The target is a diguanylate cyclase from Pseudomonas.

Target sequence: MLFKESVVTLHRELSRGFASNDPADPPASAAALLLVPEWTQALRLQQSLSLMVVTVDHVRAFSGQYGRELAEARLLHIGEVLKATAGRARDSVGRCSADAFMVLLPHTPADGARAVAERCQRAIRAAQVEPLLTASFGAGTLIPRSEAGHSVFFNTVAQLSEDATRAGGDRILTRHFAHSRTGAMRG

Starting minibinder: SEIEAEIERLKAELRAAFVRLEGYFQQIEAADEETPPAEYQRYEDGFYATAKEIVELQTRIWALYRELA

A model of the two together, with the target as the first chain:
Amino acid sequence: MLFKESVVTLHRELSRGFASNDPADPPASAAALLLVPEWTQALRLQQSLSLMVVTVDHVRAFSGQYGRELAEARLLHIGEVLKATAGRARDSVGRCSADAFMVLLPHTPADGARAVAERCQRAIRAAQVEPLLTASFGAGTLIPRSEAGHSVFFNTVAQLSEDATRAGGDRILTRHFAHSRTGAMRG
Amino acid sequence: SEIEAEIERLKAELRAAFVRLEGYFQQIEAADEETPPAEYQRYEDGFYATAKEIVELQTRIWALYRELA
């Protein structure tokens, strides 16, 4: 069967350009748009797909105290550390909000995703200079069951990373999704 | 400025990437059950690879606008 709906959706979203952008945010769903192709492939091949969302802890407060230019430089550096650490050819890293990155890990089970998150946390800590800026991780894993569900998957993992930040930061929360026929989350 | 010049260079690359995306999209839209599966897969692979390039270019342009502000 031909899976044209994801192609049509991506074509429409990419062709809109800047229609939904706040200048303070990256292009709307830019990192999430990377998710659709890997979602479709994992669905077709019935493979595990893992996603991390990495929220840089308290970056607004950091920016208020130390300036926007330093905060942005540190965010860019964290992005490069993530790219270097999640370094398989099919892994992707993208900025998904003003203070967060997504890390997409195709064909990766839950324990692999946890291991990558721990490596990324260690790498960010090792790259730290004063003033310190830590990161928190939400990670989730599933096998997609339908064309739908990628947005719910992203939003749930993003919420995990926000929960980790609110719990005090510099920590990893994970969730393994046992079954999903539509990609919907089960608690 | 150098930032503005780089933004314009990236926009040119972005326009070229959209031309390639449209080509793959038209092939995918034209495909049917008689299209060989390997041929369809090549079009789909090209579309998604080009989409990733577009997102990366858009993100780089956004980052440069933030530096300019």
């Amino acid at each position: 069967m031909l899976f044209k709906e994801s192609v049509v959706t991506l074509h429409r979203e990419l062709s809109r350009g800047f229609a939904s952008n706040d200048p303070a945010d990256p292009p709307a769903s830019a990192a999430a748009l990377l998710l659709v192709p890997e979602w479709t492939q994992a669905l077709r091949l019935q493979q595990s797909l893992s996603l991390m969302v990495v929220t840089v802890d308290h970056v607004r407060a950091f920016s208020g105290q130390y300036g926007r230019e330093l905060a942005e430089a540190r965010l860019l550096h964290i992005g490069e550390v993530l790219k270097a650490t999640a370094g398989r050819a099919r892994d992707s890293v993208g900025r998904c909000s003003a203070d967060a990155f997504m890390v997409l890990l195709p064909h990766t089970p839950a324990d692999g995703a946890r291991a990558v998150a721990e490596r990324c946390q260690r790498a960010i800590r090792a790259a730290q200079v004063e003033p310190l800026l830590t990161a928190s991780f939400g990670a989730g894993t599933l096998i997609p069951r339908s064309e739908a569900g990628h947005s719910v998957f992203f939003n749930t993992v993003a919420q995990l990373s926000e929960d980790a930040t609110r719990a005090g930061g510099d920590r990893i929360l994970t969730r393994h999704f046992a079954h999903s026929r539509t990609g919907a989350m089960r608690g | 400025s150098e930032i503005e010049a780089e933004i314009e260079r990236l926009k040119a690359e972005l326009r070229a990437a959209f031309v390639r995306l449209e080509g793959y999209f038209q092939q995918i839209e034209a495909a049917d059950e008689e299209t060989p599966p390997a041929e369809y897969q090549r079009y789909e692979d090209g579309f998604y690879a080009t989409a990733k390039e577009i997102v990366e270019l858009q993100t780089r342009i956004w980052a440069l606008y933030r530096e300019l502000a």

Every structure and binding outcome here is a computer prediction, with nothing measured in the lab.

## Mutant 1

Against the target, L21R+I54V gives a predicted loss in affinity. In the starting design, binder L21 on helix 1 packs against target L14, and I54 on helix 2 grazes the same leucine. The mutant has no reliable pose, so its contacts are unknown. Adding a charge and trimming a side chain beside an oily patch could each do harm. The start remains the working design.

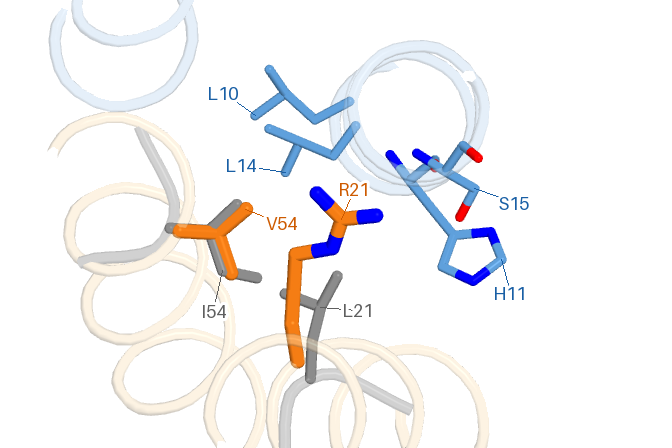
L21R+I54V laid onto the earlier pose near target L10, H11, L14 and S15, with old side chains gray, new ones orange and target residues blue. These views use one predicted model apiece and draw its polar contacts as dashes; a bond that most other predictions lack is treated as absent in the text.

## Mutant 2

F47Y+K52Y is predicted to bind about as well as the working design. Both positions lie on helix 2. Like phenylalanine, Y47 packs on target V7, L10 and H11, and it adds hydrogen bonding to H11. Y52 reaches target L33, where lysine had no steady partner. Meanwhile, binder L21 replaces E22 in packing on H11. The added contacts bring no net benefit, and neither replacement is kept.

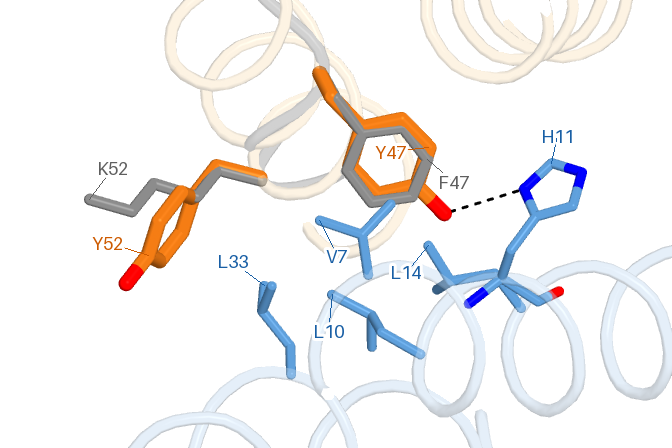
F47Y+K52Y in the new pose, near target V7, L10, H11, L14 and L33.

## Mutant 3

With E44Q+T59I, modeled binding improves. On helix 2, binder E44 gives up a salt bridge to target R44, and the glutamine only brushes target F3, K4 and V7. Position 59 trades a faint touch on target P27 and A30 for one on P26. Isoleucine may suit this proline-rich loop better than polar threonine, but the contacts do not explain the gain, and several are lost elsewhere. Both replacements enter the working design.

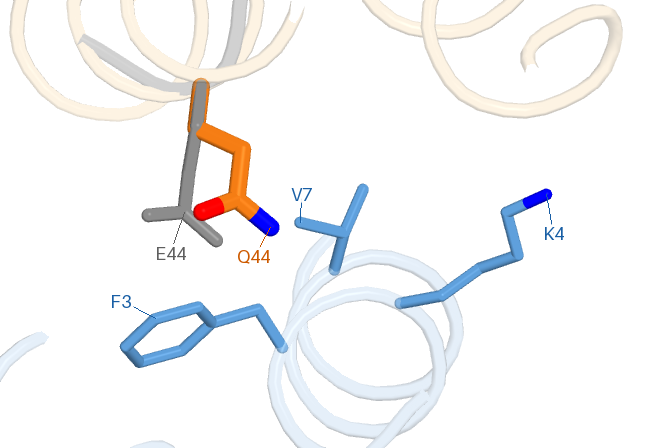
E44Q in the new pose, beside target F3, K4 and V7.

## Mutant 4

F25V+F47Y is likely a large setback for binding. Binder F25 on helix 1 normally covers target V7, V8 and H11, next to the patch under F47, and the mutant cannot be placed with confidence. Because Y47 was tolerated in mutant 2, albeit in different company, suspicion falls on valine, which is probably too short to replace the ring. The working design stands.

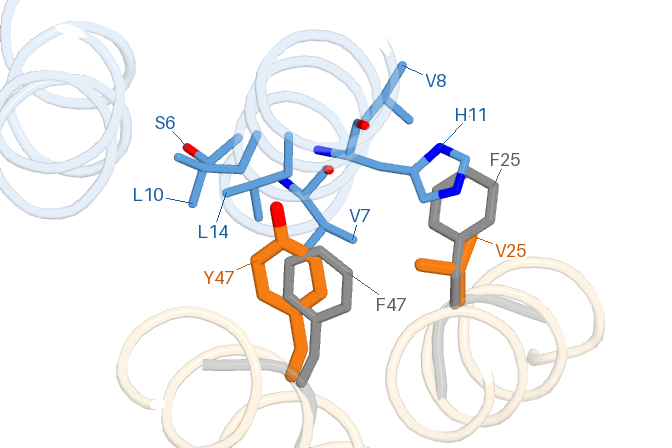
F25V+F47Y laid onto the earlier pose, with target S6, V7, V8, L10, H11 and L14.

## Mutant 5

In the model, Y48N+V55H appears to impair binding severely. On helix 2, Y48 packs on target L10, whereas asparagine finds no steady partner. V55 rests on target S29 and A30, while the larger histidine meets target A31 and hydrogen-bonds to the backbone of R95. Binder K52 also leaves target L33. New contacts around target R95 and C96 apparently cannot make up for the lost nonpolar packing, and the pair is dropped.

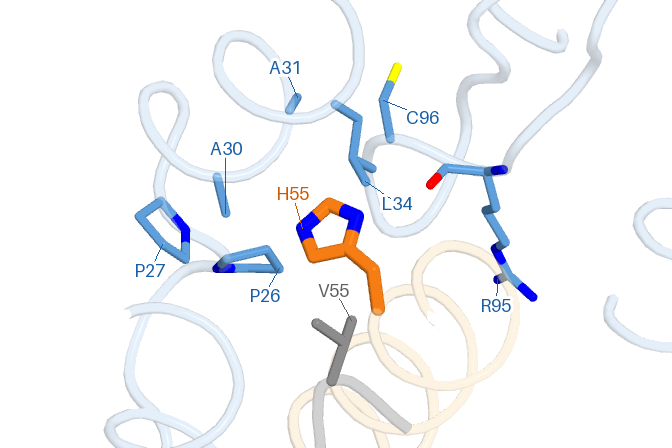
V55H among target P26, P27, A30, A31, L34, R95 and C96.

## Mutant 6

F47T+I54W brings a large computed loss in affinity and leaves no trustworthy pose. Threonine removes the ring that covers target V7, L10 and H11, while tryptophan adds bulk where I54 only skims target L14. Either a cavity or crowding could be responsible. Neither replacement goes forward.

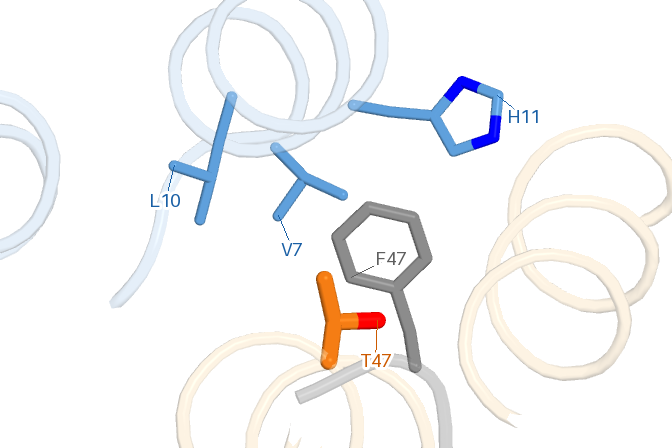
F47T beside target V7, L10 and H11.

## Mutant 7

Relative to the working design, E29Q+K52D is a predicted step back. Position 29 on helix 1 stays in marginal contact with target K4 and V8. At 52, lysine packs on target L33, but aspartate hardly reaches it. Lysine's long carbon chain, like tyrosine's ring, may offer a nonpolar surface that aspartate lacks. Removing the negative charge near K4 could also matter. The pair is discarded.

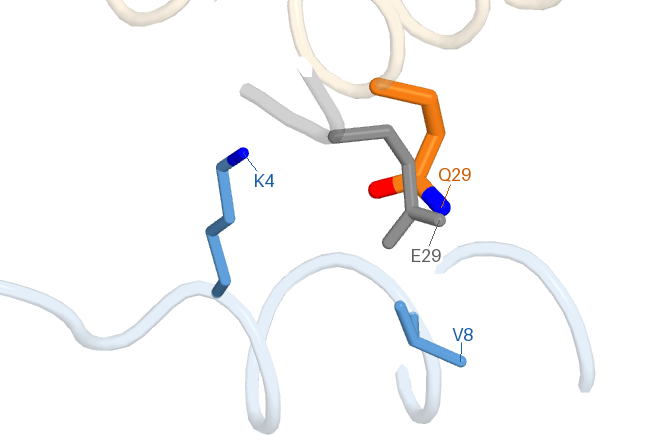
E29Q next to target K4 and V8.

## Mutant 8

With F47I+V55S, modeled binding worsens sharply, and no dependable pose emerges. Isoleucine is hydrophobic but lacks the broad face that F47 lays on target V7, L10 and H11. Serine puts a small polar group where V55 meets target S29 and A30. Both plausibly weaken packing, so the blame cannot be divided. The working design is unchanged.

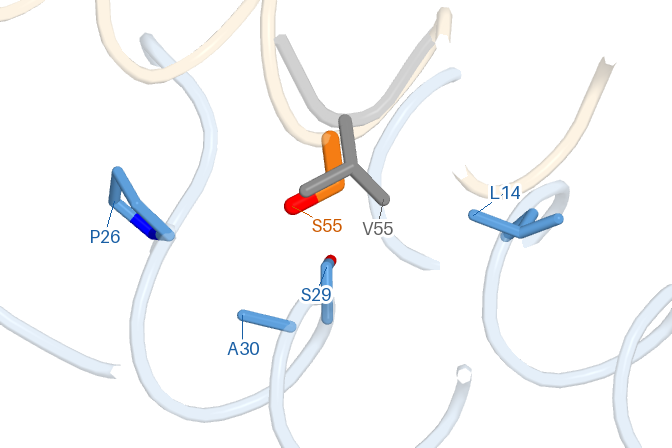
V55S laid onto the earlier pose, near target L14, P26, S29 and A30.

## Mutant 9

F18Y+I59T is likely to weaken binding greatly. Binder F18 on helix 1 packs on target L14 and the target's own F18. Tyrosine keeps both partners and adds a hydrogen bond to the L14 backbone, but the pose shifts and binder R15 loses target F18. The restored T59 packs on target R95, where isoleucine grazed P26. Accommodating the tyrosine hydroxyl may displace the binder, though the reversion could contribute too. Neither is kept.

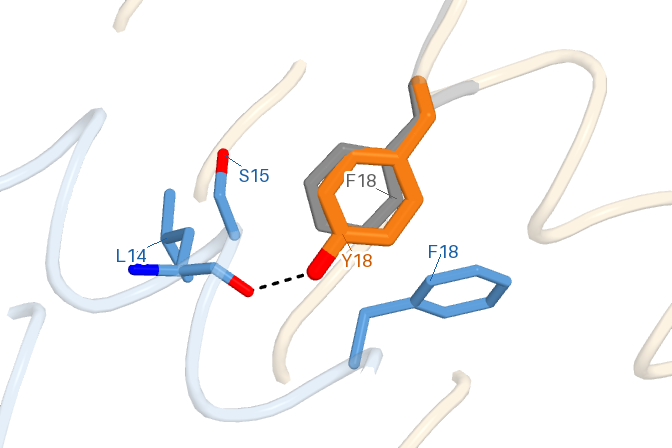
F18Y in the new pose, against target L14, S15 and F18.

## Mutant 10

Q44R, modeled alone, appears to impair binding. Arginine hydrogen-bonds to the backbone of target F3, which glutamine only brushes, and binder Y40 gains contacts with target L2 and F3. These additions do not explain a loss. One possibility is that positive charge is unwelcome near target K4 and R44. Glutamine stays.

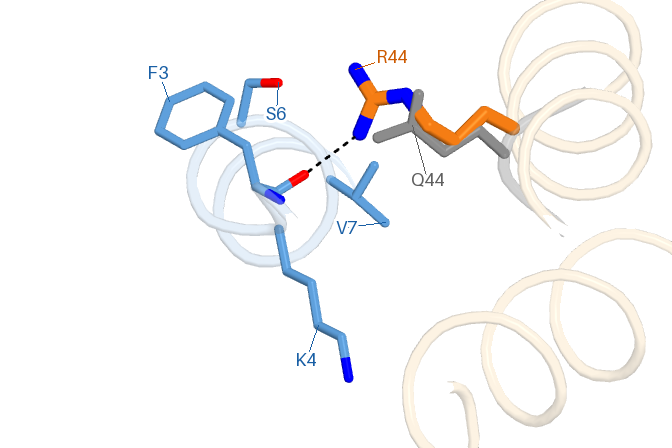
Q44R near target F3, K4, S6 and V7.

## Mutant 11

For F25Q+I28M, the prediction is a steep fall in affinity, with no credible pose. These helix 1 positions both pack on target V7, and F25 also covers V8 and H11. A polar amide and a flexible methionine probably fit this surface less snugly. As in mutant 4, losing F25 accompanies a large loss, though again alongside another change. The pair is set aside.

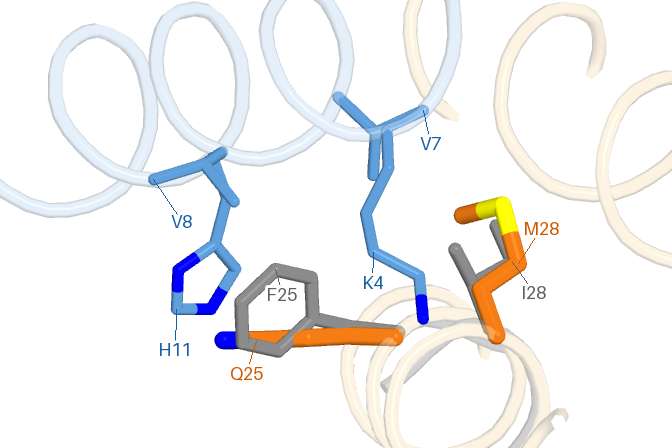
F25Q+I28M laid onto the earlier pose, with target K4, V7, V8 and H11.

## Mutant 12

E29I+F47E falls far behind the working design in computed binding, and its pose is uncertain. E29 has only a light touch on target K4 and V8, so F47E is the likelier cause. It would put a carboxylate against target V7 and L10, where shedding water is costly. Neither replacement is retained.

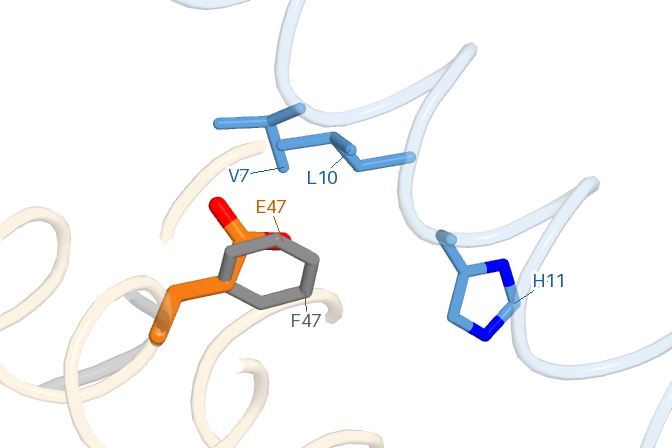
F47E laid onto the earlier pose, facing target V7, L10 and H11.

## Mutant 13

With A31S, predicted binding improves. In the loop between the binder's helices, alanine only just reaches target K4, whereas S31 hydrogen-bonds to it through its own backbone. Binder Y40, Y48 and A51 gain packing on target L2, V7 and L10 respectively, while K52 leaves L33 and V55 leaves S29. Since the new bond uses the backbone, serine may help by adjusting the loop's shape. A31S joins the working design.

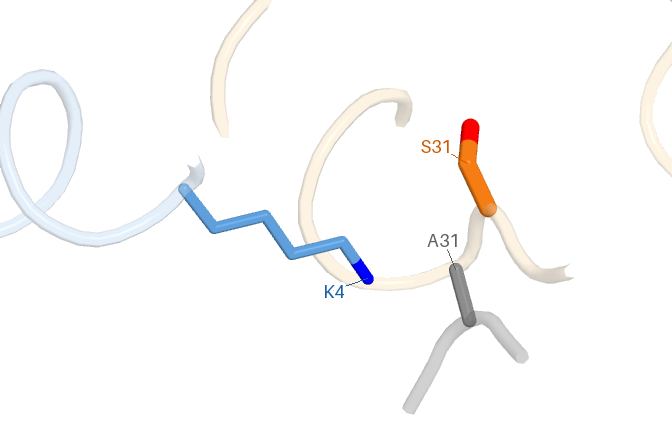
A31S beside target K4.

## Mutant 14

W62Q is likely a wash for binding. Late in helix 2, W62 packs on target P23, P26 and P27 and hydrogen-bonds to the P23 backbone. Glutamine merely skims target A24 and P26, and binder I59 loses P27. Binder R66 also moves away from the like-charged target R60, which may offset the losses. The tryptophan seems less essential than its contacts suggest, but it remains in the working design.

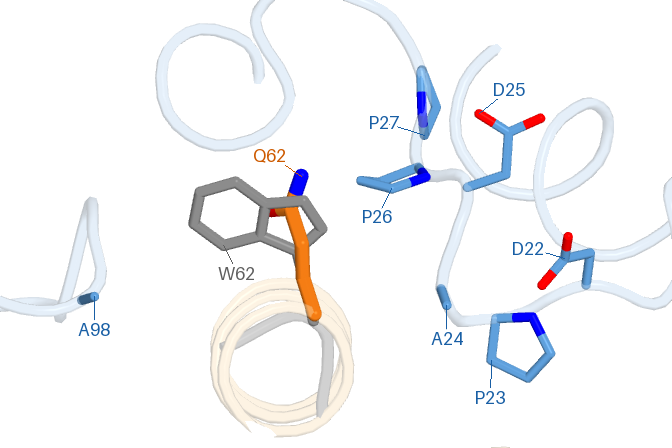
W62Q along the target loop from D22 to P27, with A98 nearby.

## Mutant 15

In the model, Y65H+E67A appears to enhance binding. Near the end of helix 2, histidine packs on target P23 just as tyrosine does, and position 67 exchanges a salt bridge with target R68 for simple packing on it. Farther off, binder Y48 gains a hydrogen bond to target S6, I54 packs on L14, and binder R60 trades its salt bridge with E72 for packing on L76. The smaller side chains may let the helix settle differently. Both are carried forward.

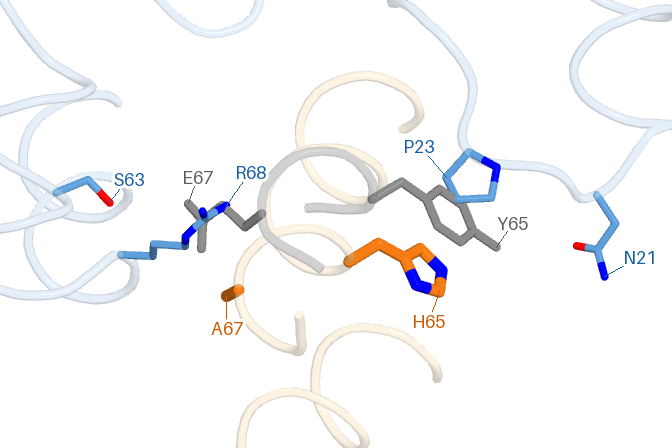
Y65H+E67A near target N21, P23, S63 and R68.

## Mutant 16

The reversion H65Y gives a computed loss in affinity. Either ring packs on target P23, but with tyrosine the Y48 bond to target S6 and the I54 packing on L14 disappear, as does a K52 bond to the target V93 backbone. Binder R60 regains target E72 but approaches the like-charged R95. Because A67 is still present, this comparison shows that histidine itself contributes, perhaps through how the helix sits. H65 stays.

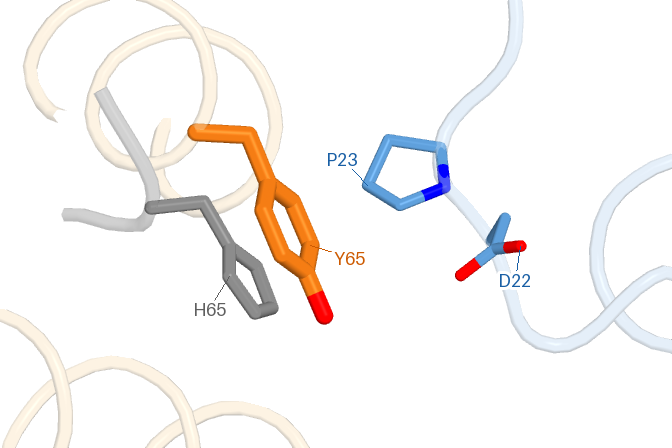
H65Y beside target D22 and P23.

## Mutant 17

E29M+H65Y is predicted to run about level with the working design. Y65 again packs on target P23. Where E29 grazes target K4, methionine packs on K4 and V8 and hydrogen-bonds to K4 through its backbone. Since H65Y alone is unfavorable, M29 seems to compensate, plausibly through the added nonpolar contact. With no net gain, the pair is not adopted.

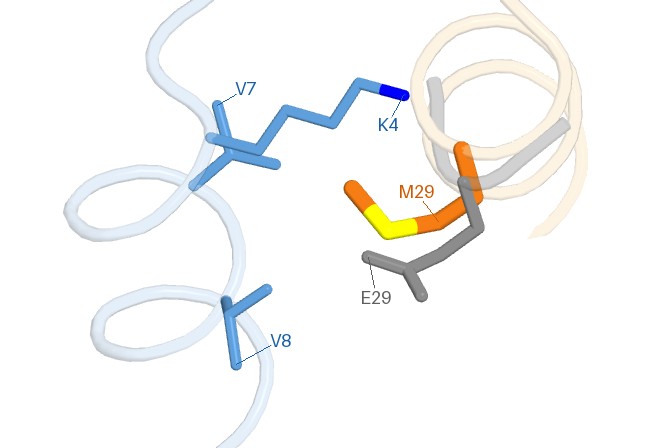
E29M against target K4, V7 and V8.

## Mutant 18

With E29M+Y40I, modeled binding worsens greatly. M29 again packs on target K4 and V8. Early in helix 2, Y40 packs on target L2 and hydrogen-bonds to the F3 backbone, whereas isoleucine only packs on F3. The pose shifts, and binder I28 and A51 lose their packing on target K4 and L10. Given mutant 17, losing the tyrosine is the more probable cause. The working design is retained.

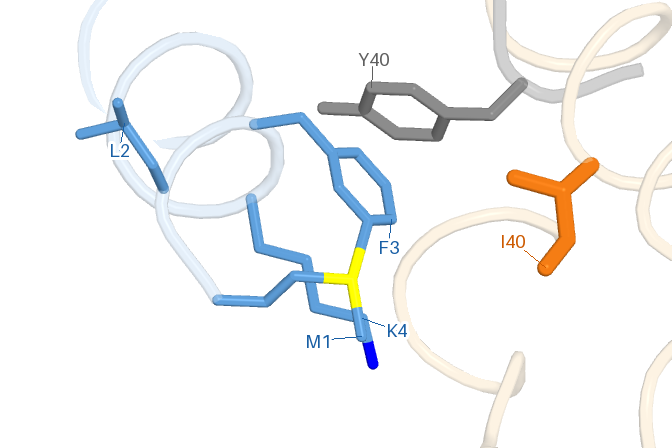
Y40I near target M1, L2, F3 and K4.

## The resulting design

The best design is mutant 15, which carries A31S+E44Q+T59I+Y65H+E67A. It has a confidently modeled interface and is predicted to bind far better than the start.

Final sequence: SEIEAEIERLKAELRAAFVRLEGYFQQIEASDEETPPAEYQRYQDGFYATAKEIVELQIRIWALHRALA

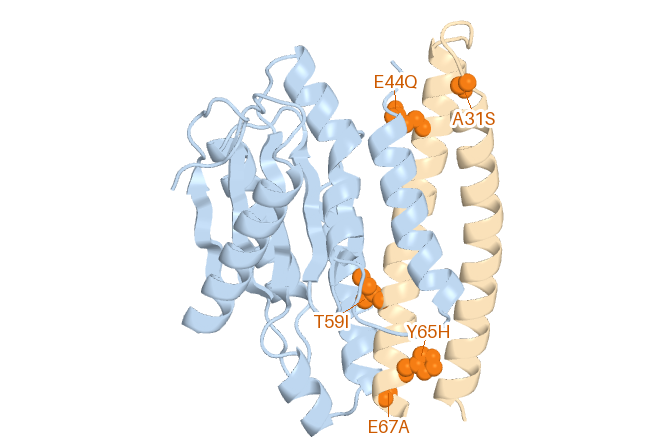
The whole final complex, with the target pale blue, the binder pale orange and side chains that differ from the start as orange spheres.

## What this target wants

The predictions favor a largely nonpolar face against the target helix bearing V7, V8, L10, H11 and L14. Binder F25 and F47 appear central, with tyrosine tolerated at 47 in one pairing. F18, L21, I28, Y48 and I54 surround them, and Y40 holds target L2 and F3. The evidence for these positions comes from paired replacements, so their individual roles are inferred.

Around that core, the predictions favor serine at 31, neutral glutamine over arginine at 44, and histidine over tyrosine at 65. I59, which ends up on target P26 and the R95 to S97 strand, and A67 belong to favorable pairs but are unproven alone. Position 62 tolerates glutamine, and methionine at 29 may help.

Modeled binding suffers in mutants that remove the core aromatic rings, put polar side chains at 55, or bring charge onto the nonpolar patch. An extra hydrogen bond or salt bridge is no assurance of better predicted binding, so preserving the packing comes first.